The target is a histidine phosphatase family protein from Paenibacillus.

Target sequence: MTTIGLIRHGSTEWNLLGKIQGALDTELTEEGREQARRLGTRLRGEAWDGIISSDLKRAKESAQLISERSGIPIAGTDGRLREKGFGQVEGTTLQERLDRWGPDWLQLELGGETDEQVRSRWLSFYADLSVKYPRSRMLIVSHGAFIGRALETMRLERRDDPLTNASLTIVRQGTAVWECTLYNCTEHLIV

Starting minibinder: GLTPEQRDILRKLQRQAAADPSLFLQTARTFVQWYVRKGRLPPRVLAAVRRHVAARDEAGVIAVLMRHLTNKRAKNVLAVLDVH

Predicted structure:
């Protein structure tokens, strides 16, 4: 049985500005770094075997800061953990998207990934993870849309609250079903 | 009273507003401004949204959205918030 801690990276300037990031390699704000550090402090002394992150900077740096504060080792990066690709809308504000494509822009074919493609990347990654790290407790630092699609593959009770930057979600694979023991937790961010 | 679909929309708007108040307020204002500019909402709706945004009153903005947007338009606001 494998336990997975799913972590959304800390805040970026584009989160604050409402710009779609997708596969673009944006960086954390100082607030985003502090969020990752607080999560790392919370995880100190918990029995986690390693951290794997998306290879995008915001996720890699979040993972590094968590590792530094928690003592949990970095086990690597994996490109399959990247955010959902959004194609032509990457780097745009809502105003720009409305002006250019109108309010139904999400329904247009603008070169992004489908949700099925994102779910397939998670399944591929998890198959490899479960072979390499059987019966382990692994932290995965990734992105909002990616984590949402991963949770959909687990047939958990419907969870539609938006994931917060630097939140922690814990899931555990049983014999036939997944269990979610913590969802979108941000207690480490409360001052 | 609200239909089941409207209750679901309201609940989701409240969750989004709680999760990231600044993004919620900015998104709502931008949608309403766009619809007003296109002649699809009266200017007084934007004025109301601007007053509530200035006061950081998320509940007030939600009330304006629920009163003046169709369910489809409110779902488009929610879909944008889910991308971020």
């Amino acid at each position: 049985m494998t336990t997975i801690g799913l972590i959304r990276h800390g805040s970026t300037e584009w989160n604050l500005l409402g710009k779609i990031q997708g596969a673009l390699d944006t960086e954390l704000t100082e607030e985003g770094r502090e969020q990752a550090r607080r999560l790392g402090t919370r995880l100190r002394g918990e029995a986690w075997d390693g951290i794997i992150s998306s290879d995008l900077k915001r996720a890699k740096e979040s993972a590094q800061l968590i590792s530094e504060r928690s003592g949990i080792p970095i086990a690597g990066t994996d490109g399959r953990l990247r955010e959902k690709g959004f194609g032509q809308v990457e780097g745009t504000t809502l105003q720009e998207r409305l002006d250019r494509w109108g309010p139904d822009w999400l329904q247009l074919e603008l070169g992004g990934e489908t949700d099925e493609q994102v779910r397939s990347r998670w399944l591929s990654f998890y198959a490899d993870l479960s072979v390499k790290y059987p019966r382990s407790r692994m932290l995965i630092v990734s992105h909002g849309a990616f984590i949402g699609r991963a949770l959909e593959t687990m047939r958990l009770e419907r969870r539609d609250d938006p994931l917060t930057n630097a939140s922690l979600t814990i899931v555990r694979q049983g014999t036939a079903v997944w269990e979610c023991t913590l969802y979108n937790c941000t207690e480490h961010l409360i001052v | 009273g609200l239909t089941p679909e409207q209750r679901d929309i309201l609940r989701k708007l409240q969750r989004q507003a709680a999760a990231d108040p600044s993004l919620f307020l900015q998104t709502a204002r931008t949608f309403v401004q766009w619809y007003v500019r296109k002649g699809r909402l009266p200017p007084r709706v934007l004025a109301a949204v601007r007053r509530h945004v200035a006061a950081r009153d998320e509940a007030g903005v939600i009330a304006v959205l629920m009163r003046h947007l169709t369910n489809k338009r409110a779902k488009n606001v929610l879909a944008v918030l889910d991308v971020h």

All structures and binding outcomes here are computed predictions, not measurements.

Step 1 makes the binder mutant Arg15Pro; predicted binding is greatly diminished. In the starting design, our reference, Arg15 of helix 1 forms salt bridges with target Asp160 and Asp161. The mutant has no reliable pose, probably because proline both removes the charge and disrupts the helix.

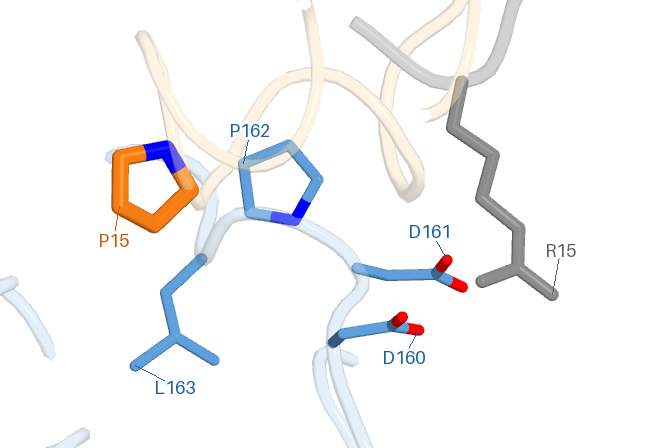
Arg15Pro overlaid on the reference pose near target Asp160 and Asp161, with the old side chain gray, the new one orange and target residues blue. Throughout, dashed lines are the polar contacts of just the one model drawn; the description keeps to bonds found in a majority of the models.

If the binder undergoes Gln16Phe, Ala19Leu and Lys72Met, its complex is predicted to form far less readily. Binder Gln16 and Ala19 rest against target Pro162, while Lys72 in binder helix 5 pairs with target Asp104. Crowding or the lost charge could be responsible, but the variant cannot be placed with confidence.

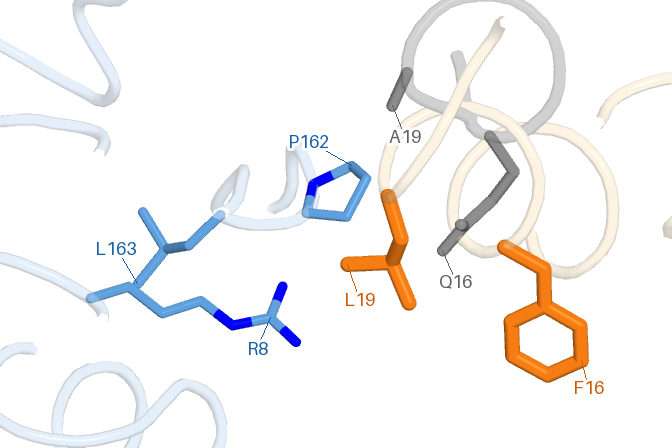
Gln16Phe and Ala19Leu overlaid on the reference pose near target Arg8, Pro162 and Leu163.

Together, Gln16Ile, Tyr35Ile and Val80Leu are strongly unfavorable for modelled binding. In the reference, Gln16 meets target Pro162, Tyr35 grazes target Pro103, and Val80 lies against target Leu94 and Trp105. No dependable pose emerges to explain the loss, and the starting design remains the reference.

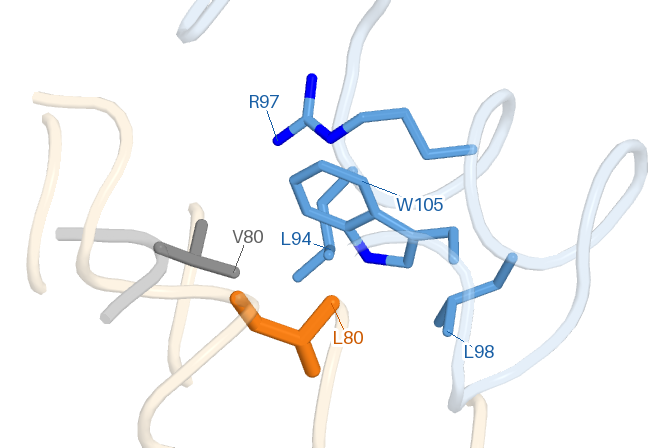
Val80Leu with target Leu94, Arg97, Leu98 and Trp105.

In step 4, the Gln16Arg, Thr27Ser and Trp34Tyr variant gains predicted affinity and becomes the reference. Binder Arg16 keeps the contact with target Pro162 and adds a hydrogen bond to the backbone of target Arg159. In binder helix 2, Ser27 only brushes target Leu94, where threonine packed, and Tyr34 covers target Leu98 and Pro103 as tryptophan did. Arginine's longer reach plausibly helps, though the three replacements share the credit.

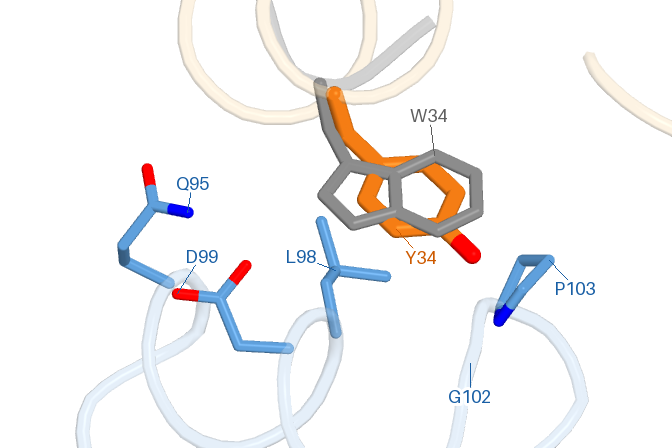
Trp34Tyr with target Leu98, Asp99 and Pro103.

Step 5 makes the mutant Val83Leu; predicted binding is preserved. Either side chain sits against target Ile20, Phe86, Trp105 and Leu106, so this hydrophobic patch seems to accept a slightly larger group. Binder His84 loses its backbone hydrogen bond to target Arg8, and the reference keeps valine.

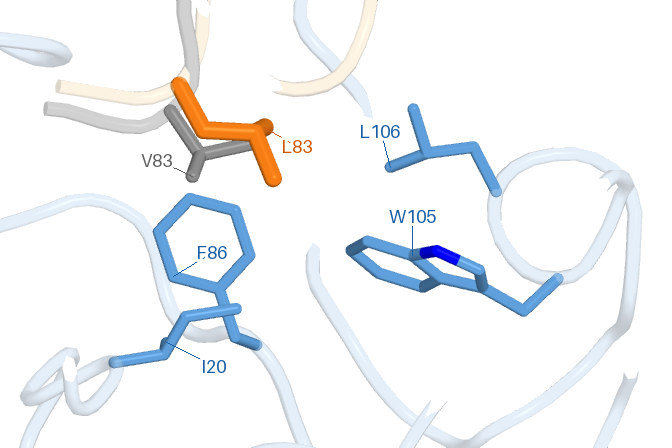
Val83Leu with target Ile20, Phe86, Trp105 and Leu106.

With Arg16Gln, Ser27Thr and Asn76Phe, the complex is expected to form far less readily. The two reversions remove the bond to target Arg159 and restore packing against target Leu94. Binder Phe76 lies against target Pro103 and Asp104 without asparagine's hydrogen bond to the aspartate, and binder Lys72 loses its salt bridge there. A nonpolar ring probably suits this carboxylate poorly, though the reversions may also contribute.

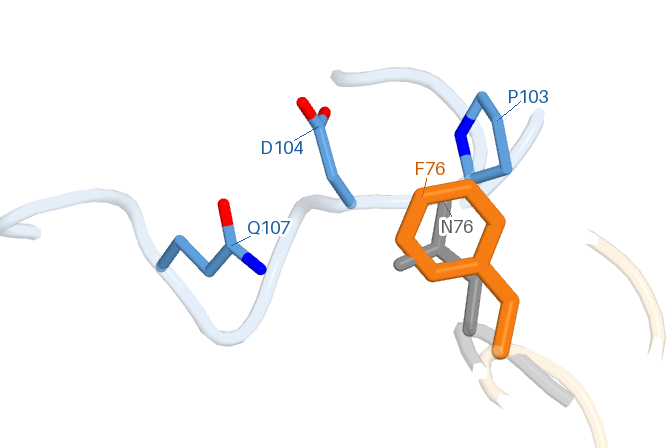
Asn76Phe with target Pro103, Asp104 and Gln107.

Ala79Ile, in helix 5, is strongly unfavorable for predicted binding. Alanine scarcely reaches target Leu106, whereas isoleucine packs against it, and the backbone of binder His84 gains a hydrogen bond to target Asn15. These contacts do not explain the loss: more contact need not mean a better design.

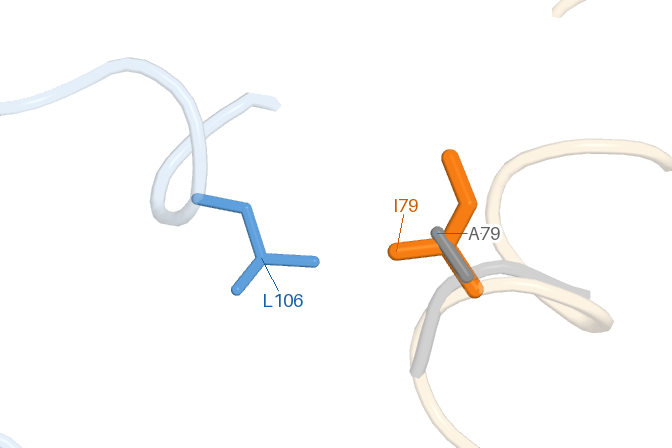
Ala79Ile with target Leu106.

The Phe31Tyr variant keeps its computed affinity. The ring still lies against target Leu94 and Leu98 and now reaches target Pro103, which binder Asn76 ceases to touch. The hydroxyl appears tolerated without benefit, so phenylalanine stays.

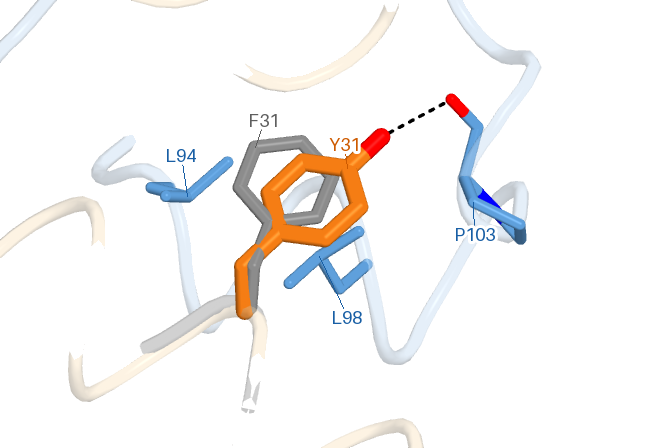
Phe31Tyr with target Leu94, Leu98 and Pro103.

Step 9 makes the mutant Lys72Arg; modelled binding is preserved. Both residues form a salt bridge with target Asp104, suggesting that the positive charge matters more than the group carrying it. The reference retains lysine.

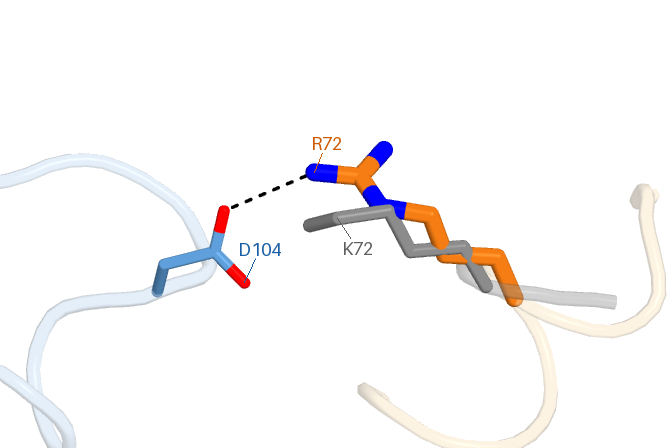
Lys72Arg with target Asp104.

If the binder undergoes Val80Glu, its complex is predicted to form more readily. Glutamate gives up valine's contact with target Trp105 but still leans on target Leu94 and adds a salt bridge to target Arg97. It probably suits this mixed surface because its methylenes can pack while its tip pairs with the charge. Elsewhere, binder Arg15 gains a salt bridge to target Asp161, binder Gln26 bonds to the backbone of target Leu16, and binder His84 meets target Ile20. This variant becomes the reference.

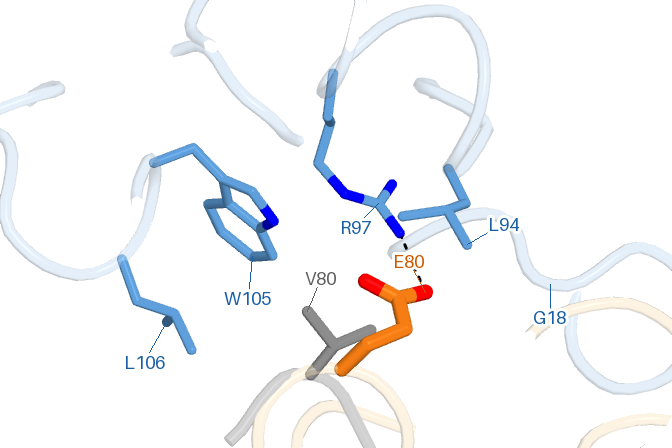
Val80Glu with target Leu94, Arg97 and Trp105.

Together, Gln26Arg, Leu46Tyr and Asn76Arg are neutral for predicted binding and are not kept. Binder position 26 retains its bond to target Leu16, and position 46, in helix 3, makes no lasting contact. Binder Arg76 replaces a hydrogen bond to target Asp104 with a salt bridge, while binder Lys72 loses its own. One cation seems to stand in for the other.

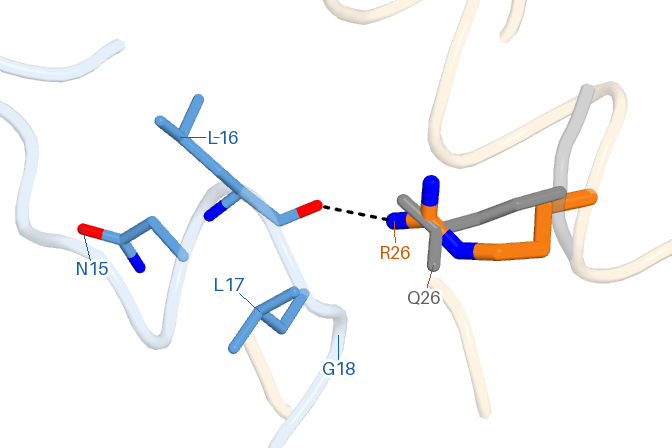
Gln26Arg with target Asn15, Leu16 and Leu17.

The Lys12His, Lys72His and Glu80Phe variant loses much of its predicted affinity. Binder His12 adds contact with target Arg159 and a bond to the backbone of target Asp160. However, binder His72 offers target Asp104 only a hydrogen bond, and binder Phe80 lies against target Arg97 without pairing with its charge. The lost salt bridges plausibly outweigh the gains.

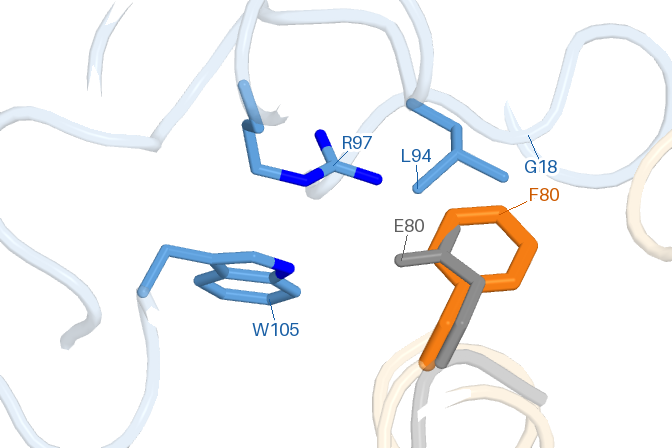
Glu80Phe with target Gly18, Leu94 and Arg97.

Step 13 combines Tyr34Trp, Asn76Tyr and Glu80Val; computed binding is greatly diminished. Binder Trp34 adds a hydrogen bond to the backbone of target Leu98, but valine forfeits the salt bridge to target Arg97. As in step 6, an aromatic at binder position 76 loses the hydrogen bond to target Asp104, and the bridge from binder Lys72 disappears too. The repetition suggests that this aspartate needs polar partners.

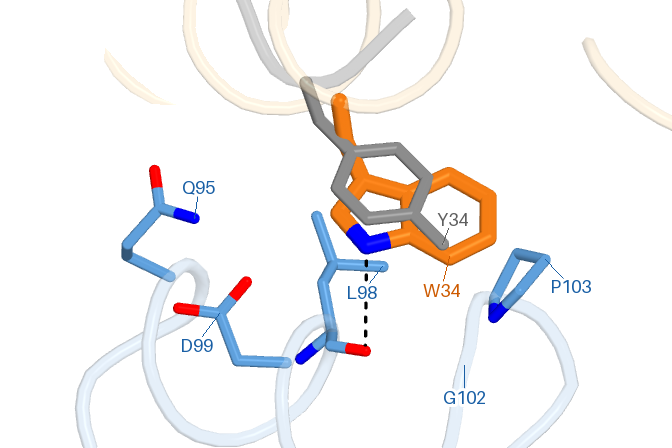
Tyr34Trp with target Leu98, Gly102 and Pro103.

If the binder takes Arg11Lys, Arg16Asn and Phe31Ile, its complex is expected to form far less readily. In the reference, Arg11 pairs with target Asp160, Arg16 bonds to target Arg159, and Phe31 covers target Leu94 and Leu98. The smaller replacements may fall short of these partners, but without a trustworthy pose that remains a guess.

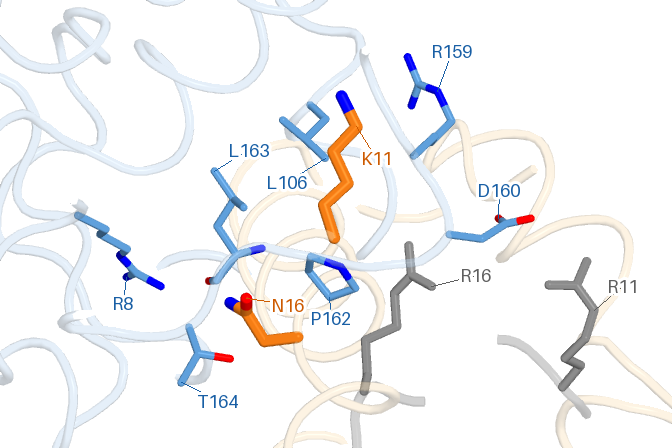
Arg16Asn and Arg11Lys overlaid on the reference pose near target Arg159, Asp160 and Pro162.

Gln26Arg alone is neutral for modelled binding. Either side chain can donate the hydrogen bond to the backbone of target Leu16. Arginine adds contact with target Leu17, perhaps offset by binder Arg15 losing its bridge to target Asp161. Glutamine stays.

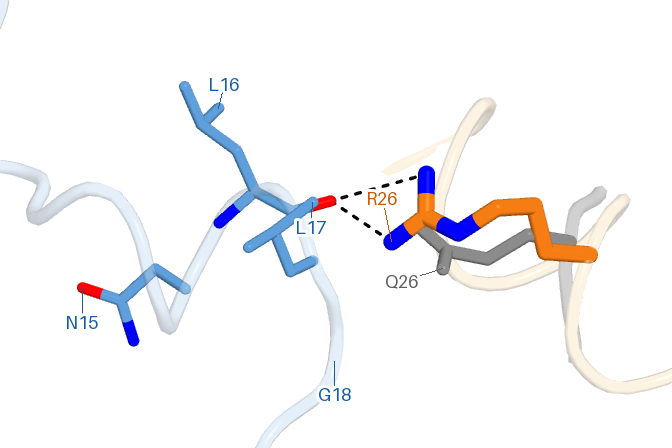
Gln26Arg with target Leu16, Leu17 and Gly18.

The Val77Ile variant keeps its predicted affinity. Neither residue at this helix 5 position touches the target consistently, which probably explains the indifference. The reference is unchanged.

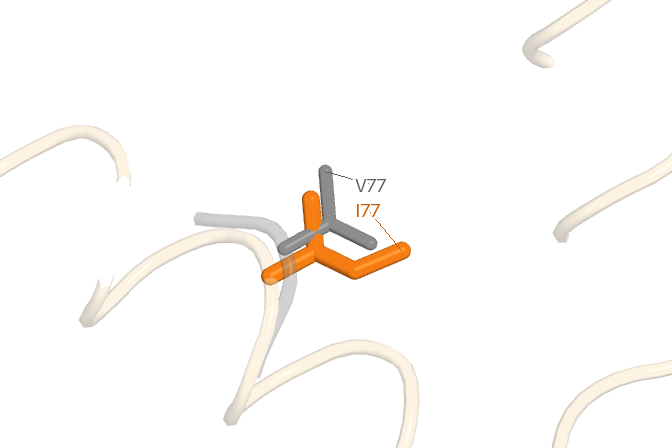
Val77Ile, with no target residue close enough to draw.

Step 17 combines Arg16Met, Ala79Ser and Glu80Met; predicted binding is diminished. Binder Met16 lets go of target Arg159 and Pro162, while binder Met80 keeps target Leu94 but loses the bridge to target Arg97. Binder Ser79, like alanine, hardly reaches target Leu106. Methionine's length apparently cannot substitute for a charged tip, although no replacement is isolated here.

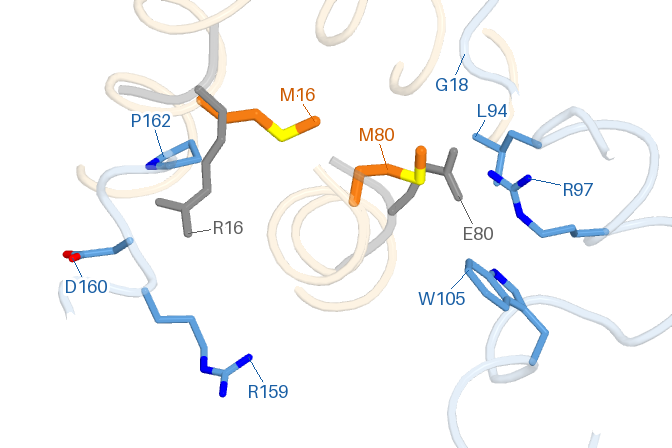
Glu80Met and Arg16Met with target Leu94, Arg97, Arg159 and Pro162.

The best design is the reference from step 10, carrying Gln16Arg, Thr27Ser, Trp34Tyr and Val80Glu. It is predicted to bind far better than the start, with a confidently modelled interface.

Final sequence: GLTPEQRDILRKLQRRAAADPSLFLQSARTFVQYYVRKGRLPPRVLAAVRRHVAARDEAGVIAVLMRHLTNKRAKNVLAELDVH

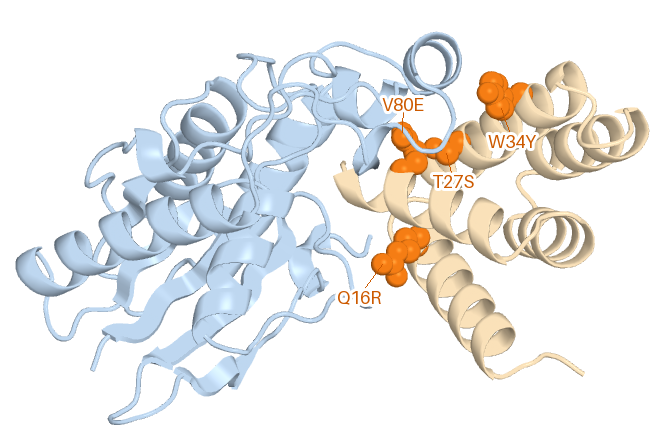
The final complex, with the target pale blue, the binder pale orange and side chains that differ from the start as orange spheres.

For this target, the predictions favor hydrophobic packing surrounded by complementary charges. Binder helix 1 should offer arginines at 11 and 15 to target Asp160 and Asp161, and a long hydrogen bond donor at 16 to the backbone of target Arg159. Helix 2 should lay aromatic rings at 31 and 34 across target Leu94, Leu98 and Pro103, with a donor at 26 for target Leu16 and arginine at 37 for target Asp99. In helix 5, they favor a cation at 72 and a polar residue at 76 for target Asp104, valine or leucine at 83 for the patch around target Phe86, and glutamate at 80 for target Arg97, the only replacement predicted to help on its own.

The predictions argue directly against proline at binder position 15 and the bulk of isoleucine at 79. Less certainly, because those replacements come in groups, they also discourage aromatics at 76, nonpolar residues at 16 and 80, and leaving target Asp104 without a positive partner.